The binder covers a largely helical surface of glutamyl-tRNA amidotransferase from a bacterium of the Terrabacteria group; the sequence shown may be one domain of the protein. On this surface, leucine, alanine and aromatic side chains lie among acidic and basic ones.

Target sequence: MKERLQKDLISAMKEHNRKKADTIKSVKAAIQMEEINSKKELSEEEMLSIVTKQVKLRKDAVKDFEKAGRQDLIDSYNEEIDILNEYLPKPLTMEEINSIIDEAFNVVNPKAQSDMGKIMKEISPKLKNRADMGEVNKIIKEKLSQI

The starting design is a 66-residue minibinder: MSPRERAEELARRVREASERTGAPAYHLVRQGIRFLLRSPELSEAEKREAIRVLEEQFREEEEAAQ

Structure prediction before any mutation:
């Protein structure tokens, strides 16, 4: 991933795509900060987690900017999210997410909200870095309330 | 502390973080804007003024990033 980020940074600068170049710089800064704090080089999976957090932070911030009527910041962050998503595994569709959840319900056969942890344990490996876990949690809570 | 003083202090922190990490300063400004929007001690008018002051201090950098 580091080599790809550096290659893409150089390409974006050559194309005068400042938005893309600056988004890549922010990812590189986040990786470097974590390497300093942890005193080790990050694995590919750890770097993917950092990019996933960068996407999540921007999606959450858009909610705040919507309340404030800041369409300019919403548009800018949505462009940055599109750039960041190129470094992540292809996101699951809602159909794929619902299929995974339904399969987990069939395997776990939950009886109450207290069974949420069993469902999460079943689906977590399948959804890692491919779905918004906050939205997935909402779907599961809703399905559990219907039992 | 006045909304202007809050924005000026936040601007200093943004520049320091940008120098320390290499992250573009105007990207960090957006985190500062979010921080101000979530501040329960500020009125809506105070939030708007602090955000306006903060953004003004980085306008040239953001415009150059077009």
């Amino acid at each position: 991933m580091k080599e790809r980020l550096q290659k893409d940074l150089i390409s974006a600068m050559k194309e005068h795509n400042r938005k893309k170049a600056d988004t890549i710089k922010s990812v590189k800064a986040a990786i470097q900060m974590e390497e300093i704090n942890s005193k080790k080089e990050l694995s590919e999976e750890e770097m993917l987690s950092i990019v996933t957090k960068q996407v999540k932070l921007r999606k959450d911030a858009v909610k705040d900017f919507e309340k404030a009527g800041r369409q300019d910041l919403i548009d800018s962050y949505n462009e940055e999210i599109d750039i960041l998503n190129e470094y992540l595994p292809k996101p699951l569709t809602m159909e794929e997410i619902n299929s995974i959840i339904d399969e987990a319900f069939n395997v776990v056969n939950p009886k109450a909200q207290s069974d949420m942890g069993k469902i999460m344990k079943e689906i977590s490996p399948k959804l890692k870095n491919r779905a918004d876990m906050g939205e997935v949690n909402k779907i599961i809570k809703e399905k559990l309330s219907q039992i | 502390m006045s909304p202007r003083e809050r924005a000026e202090e936040l601007a200093r922190r943004v520049r320091e973080a940008s120098e320390r990490t290499g992250a573009p300063a105007y990207h960090l400004v957006r985190q500062g804007i979010r921080f101000l929007l979530r501040s329960p001690e500020l009125s809506e008018a105070e939030k708007r003024e602090a955000i306006r002051v903060l953004e003004e201090q980085f306008r040239e950098e953001e415009e150059a990033a077009q």

The binder's second helix makes most of the contacts, running from target D22 and S26 past L73 and Y77 to D64, F65 and A68. Its first helix touches target M33, and its third reaches target R18 and R70. All structures and outcomes described here are computed predictions, and none is an experimental measurement. Each step makes one mutation in the binder and is compared with the template, the best design up to that point.

## Step 1: E55V

E55V is predicted to destabilize the complex severely. Binder E55, in the third helix, forms a salt bridge with target R70 while sitting near the like-charged target D72. With valine, no reliable binding pose emerges. Removing the charge should relieve any repulsion from D72, so the attraction to R70 probably matters more.

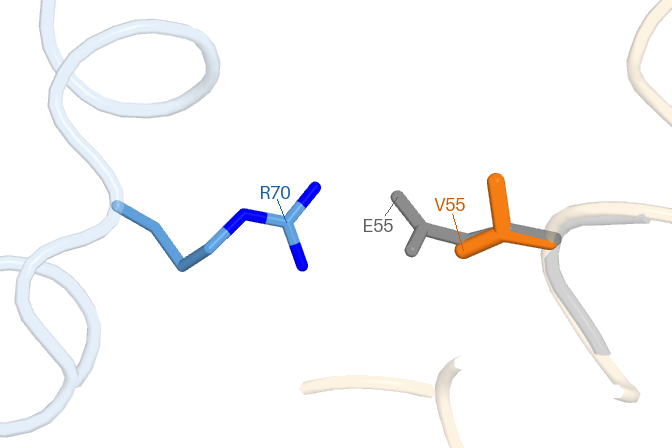
E55V overlaid on the template's pose near target R70, with the old side chain in gray, the new one in orange and target residues in blue. Here and below, any dashes link polar atoms that lie close in one sampled model; the text goes by what most predictions agree on, which may be fewer bonds.

## Step 2: R30A

Predicted binding is reduced by R30A. Binder R30, in the second helix, lies against target L73 and Y77, hydrogen-bonds to S76 and pairs with E80, though it is also near the positive K19. Alanine keeps only the Y77 contact. Binder H27 gains a hydrogen bond to target E80, while binder A64 loses its backbone bond to target R18. Arginine's reach and charge seem to outweigh the nearby repulsion.

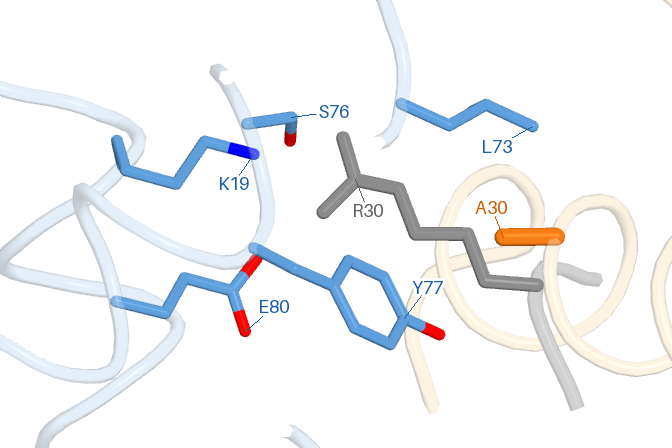
R30A with target K19, L73, S76, Y77 and E80.

## Step 3: R38I

With R38I, computed binding goes up. Binder R38, late in the second helix, both touches target D64 and forms a salt bridge with it. Isoleucine retains only the packing, and binder R30 now sits near the like-charged target R58. These contacts do not explain the gain, although the bridge may be redundant because binder R34 also pairs with D64. R38I enters the template.

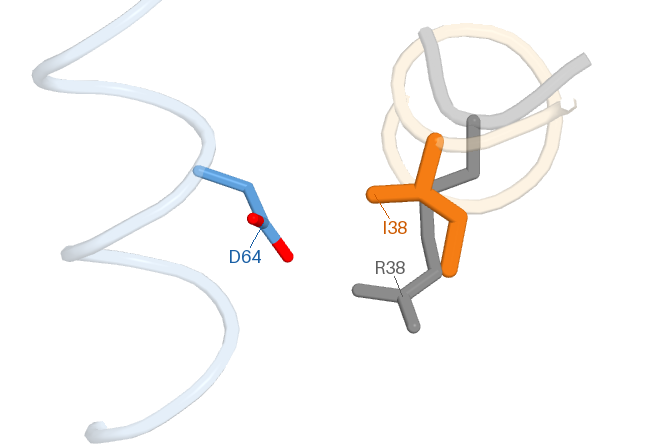
R38I beside target D64.

## Step 4: R34I

R34I is predicted to be highly damaging. Binder R34, midway along the second helix, stretches over target D60, A61 and F65 and makes a salt bridge to D64. The variant has no dependable pose. Isoleucine is shorter and has no polar group, so it plausibly can neither cover this patch nor engage D64.

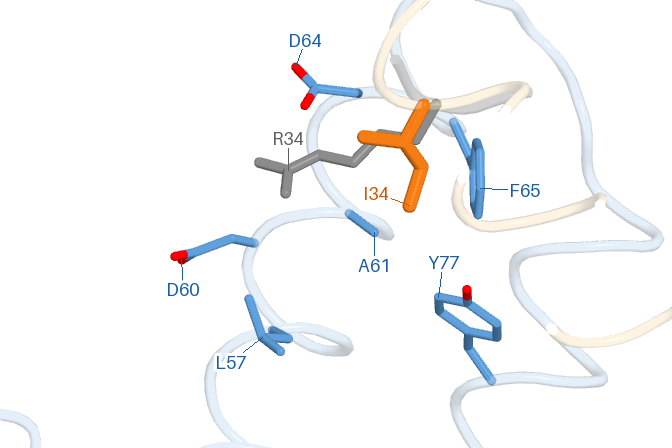
R34I superimposed on the template's pose, with target L57, D60, A61, D64, F65 and Y77.

## Step 5: L37D

Computed binding drops sharply with L37D. Binder L37, in the second helix, rests on the nonpolar target residues F65 and A68, and its replacement leaves the binder without a convincing placement. Aspartate would put a charge against a hydrophobic patch close to the acidic target D64, a likely double penalty.

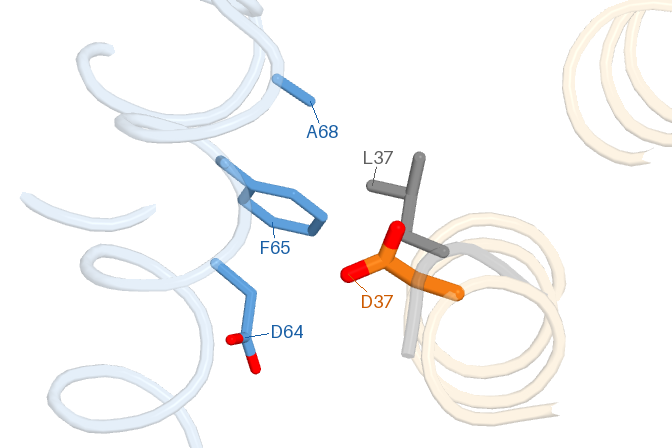
L37D placed on the template's pose, with target D64, F65 and A68.

## Step 6: R34P

R34P is predicted to destabilize the complex greatly. The arginine that covers target D60, A61 and F65 and pairs with D64 is gone, and no trustworthy pose remains. Proline lacks that reach and charge. It also has no backbone NH, so it may distort the binder's main contact helix.

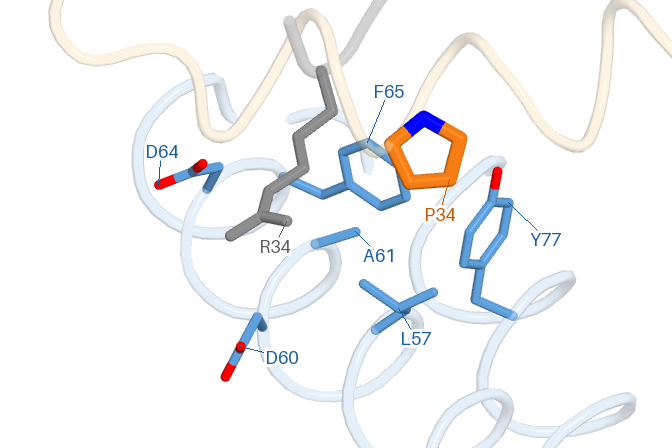
R34P with target L57, D60, A61, D64, F65 and Y77.

## Step 7: I33Q

Predicted binding is greatly reduced by I33Q. Binder I33, in the second helix, makes a hydrophobic contact with target L73. The glutamine variant cannot be positioned with confidence. A flexible side chain ending in an amide is probably a poor partner for leucine, which offers it no hydrogen bond.

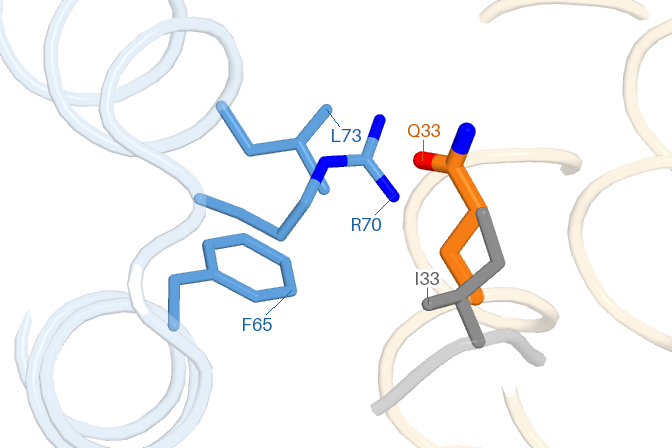
I33Q with target F65, R70 and L73.

## Step 8: H27F

For H27F, computed binding goes down. Binder H27, early in the second helix, touches target D22 and hydrogen-bonds to target S26. Phenylalanine leans on S26 but loses both the bond and the D22 contact. This polar site appears to need histidine's ring nitrogens more than aromatic bulk.

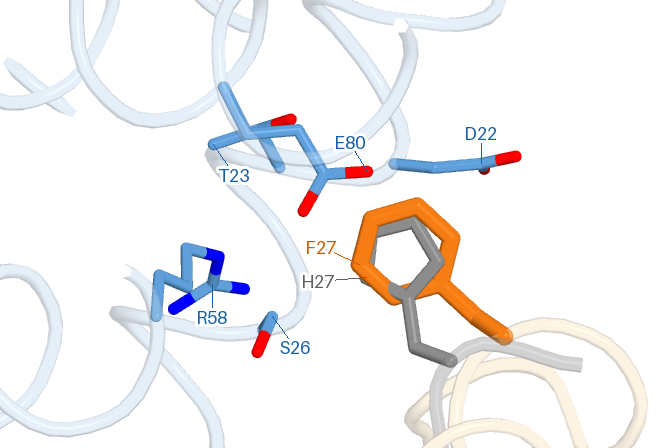
H27F with target D22, T23, S26, R58 and E80.

## Step 9: I33L

I33L is predicted to be very damaging. Where binder I33 sits firmly against target L73, leucine only grazes it, and binder R30 is no longer close to target R58. The two isomers are similarly hydrophobic, so shape is the likely difference: isoleucine branches nearer the backbone. The contact changes look small for so large an effect.

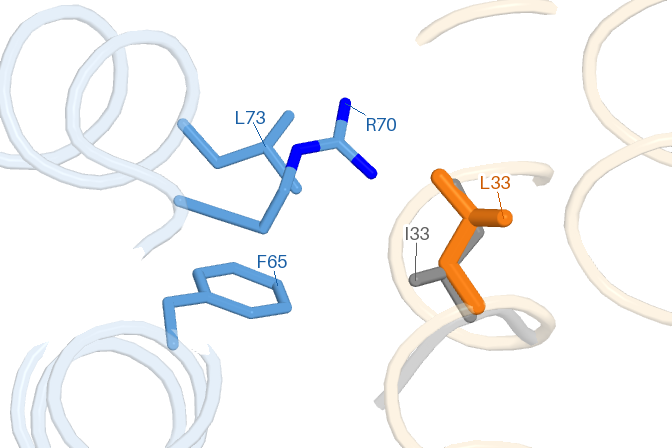
I33L with target F65, R70 and L73.

## Step 10: R20E

R20E leaves predicted binding essentially unchanged. Binder R20, in the first helix, just brushes target M33, and glutamate makes an equally faint contact with target Q32. Charge seems to matter little at this edge of the interface. The template keeps R20.

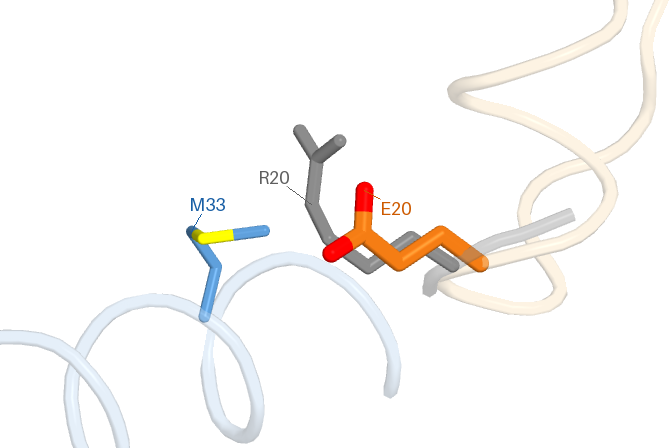
R20E near target M33.

## Step 11: A23L

A23L is predicted to destabilize the complex. Binder A23, in the loop before the second helix, lightly touches target S26 and A29. Leucine presses against target K25 and S26, but binder P24 loses its contact with K25 and binder Y26 its packing against target D22. The added bulk appears to displace its neighbors.

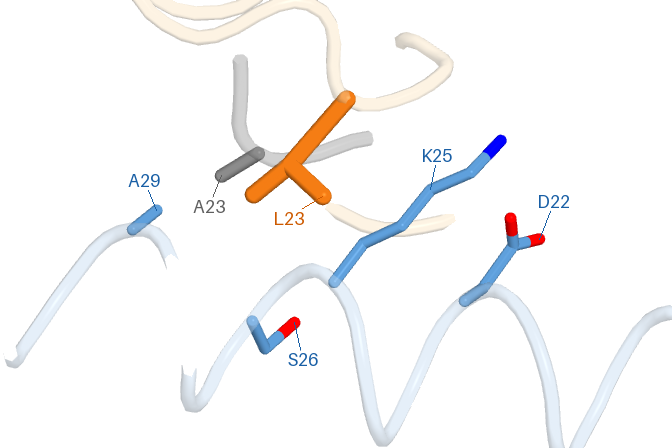
A23L with target D22, K25, S26 and A29.

## Step 12: E55D

E55D is predicted to be tolerated, with no clear gain, so the template retains E55. The shorter aspartate preserves the salt bridge to target R70. Together with the valine result, this suggests that negative charge counts for more than length here. Binder I33 also stops packing against target L73, so losing that contact cannot alone account for the I33L result.

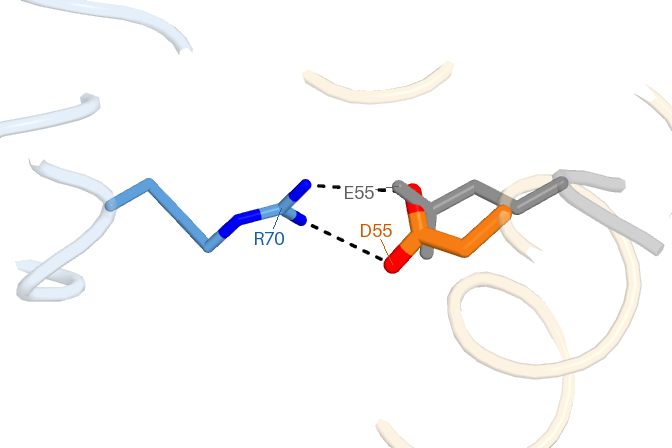
E55D beside target R70.

## Step 13: I33P

Computed binding falls steeply with I33P. The isoleucine that meets target L73 is replaced, and no credible pose is found. Proline may bend the helix, but glutamine and leucine also fare badly, which points to a need for isoleucine's particular shape, perhaps within the binder's own fold as well.

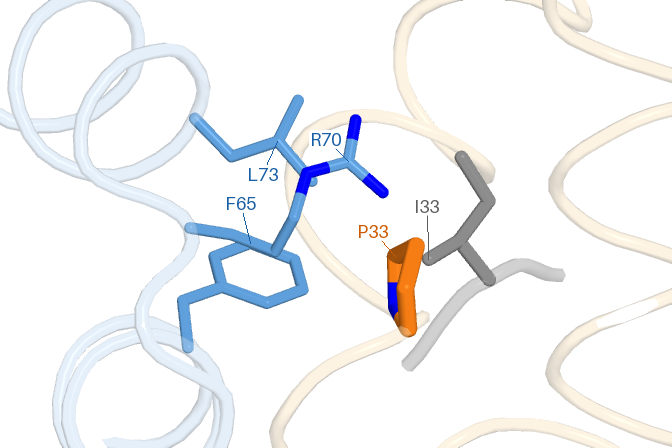
I33P mapped onto the template's pose, with target F65, R70 and L73.

## Step 14: R34W

Predicted binding is improved by R34W. Tryptophan keeps arginine's contacts with target D60, A61 and F65, extends the packing to L57 and D64, and replaces the D64 salt bridge with a hydrogen bond. Its broad ring and indole NH seem to supply both the coverage and the donor that isoleucine and proline lack. Positive charge appears dispensable here, and W34 is carried forward alongside I38.

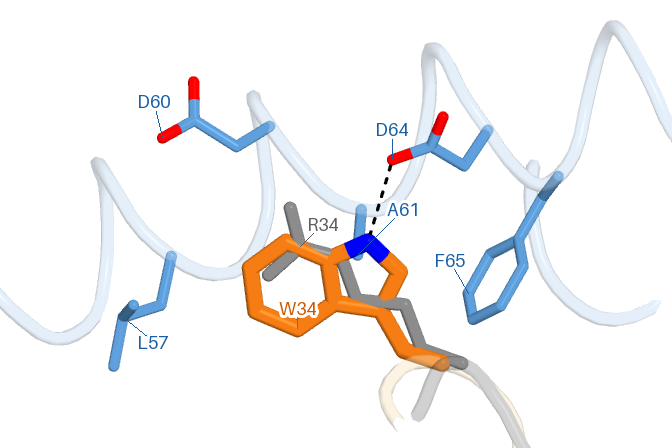
R34W with target L57, D60, A61, D64 and F65.

## Step 15: Y26F

Y26F is predicted to be severely damaging. Binder Y26, near the start of the second helix, lies against target D22 and hydrogen-bonds to it. Phenylalanine lacks only the hydroxyl, yet the complex no longer has a well-defined pose. That hydrogen bond is therefore likely to be an anchor.

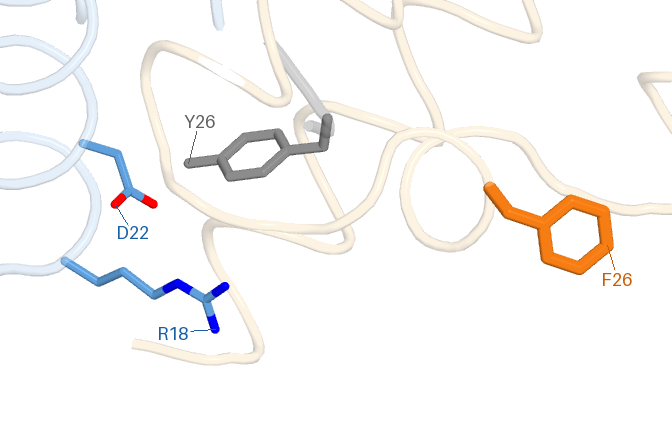
Y26F overlaid on the template's pose, with target R18 and D22.

## Step 16: E62M

E62M is predicted to be advantageous. Neither glutamate nor methionine at this position in the binder's third helix makes a persistent contact with the target, so the interface offers no direct explanation. Removing a charge from a glutamate-rich stretch might steady the helix. The template now includes M62.

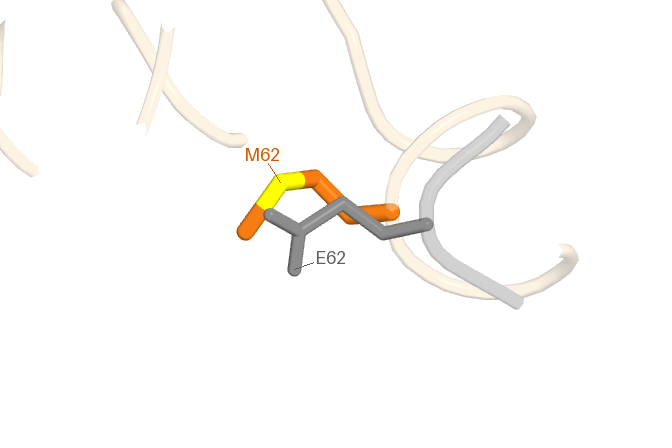
E62M, with no target residue near enough to be drawn.

## Step 17: W34G

With W34G, predicted binding is drastically reduced. Binder W34 spans target L57, D60, A61, D64 and F65 and hydrogen-bonds to D64. The glycine variant yields no reliable pose. Having no side chain, it would leave this patch bare and may loosen the helix, again suggesting a need for a large hydrogen-bond donor.

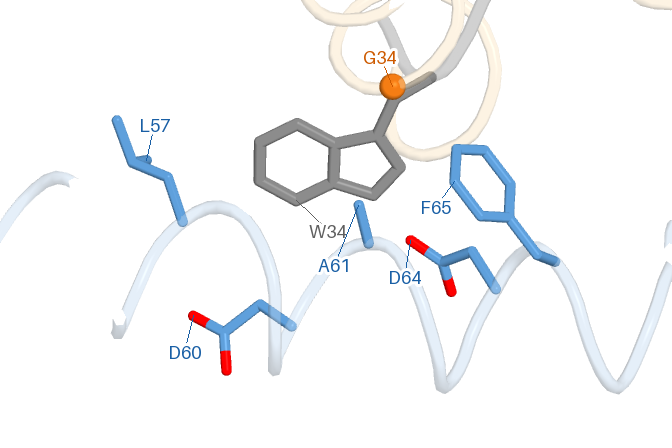
W34G superimposed on the template's pose, with target L57, D60, A61, D64 and F65.

## Step 18: Q31L

Predicted binding is about the same with Q31L. Binder Q31, in the second helix, only skims target Y77, whereas leucine settles against target L57. The new hydrophobic contact brings no clear benefit, possibly because binder W34 already covers L57. Q31 stays in the template.

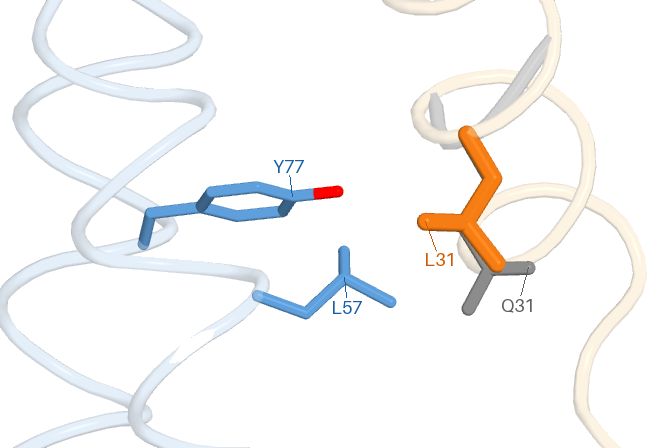
Q31L with target L57 and Y77.

## Step 19: Q66K

Q66K is predicted to be neutral and is not adopted. Q66, the binder's last residue, makes marginal contact with target D72. Lysine could in principle pair with that aspartate, but it forms no lasting contact, perhaps because the chain end is mobile.

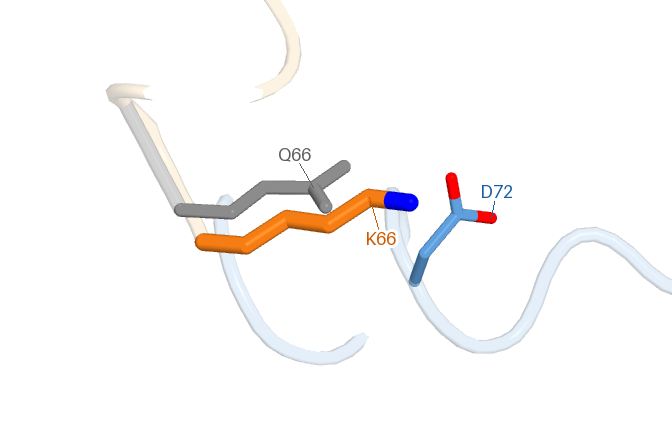
Q66K near target D72.

## The final design

The best design combines R34W, R38I and E62M. Its predicted binding is greatly improved over the start, and its interface is modelled with confidence.

Final sequence: MSPRERAEELARRVREASERTGAPAYHLVRQGIWFLLISPELSEAEKREAIRVLEEQFREEMEAAQ

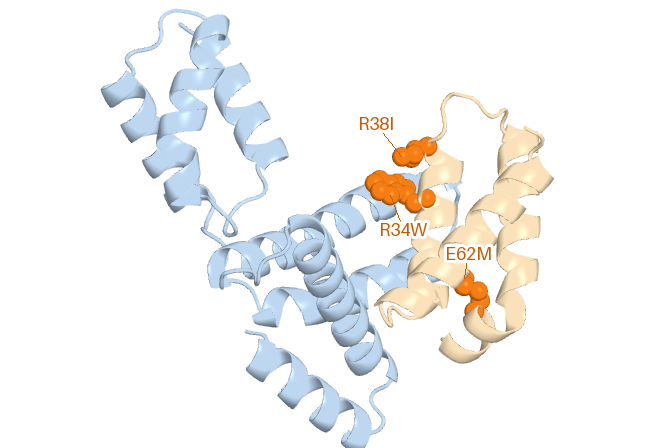
The whole final complex, with the target in pale blue, the binder in pale orange and the side chains that differ from the start as orange spheres.

## What the target wants

The predictions favor a binder whose second helix carries the interface. At the polar end, they favor binder Y26 with its hydroxyl on target D22, H27 bonding to target S26 and E80, and R30 reaching across target L73 and Y77 to E80. Farther along, they favor isoleucine at binder position 33 by target L73, and leucine at 37 against target F65 and A68. Position 34 does best with a large side chain that can donate a hydrogen bond to target D64, and tryptophan leads those tried.

Isoleucine is preferred to arginine at binder position 38, and methionine to glutamate at 62, for reasons the contacts leave open. Position 55 calls for an acid, either glutamate or aspartate, opposite target R70. Positions 20, 31 and 66 accept the substitutions tried.

The predictions argue against added bulk at binder position 23, removing the polar groups at 26 and 27, shortening 30 or 34, a negative charge at 37, and proline or glycine in the contact helix. Even conservative swaps such as Y26F and I33L are predicted to be very costly.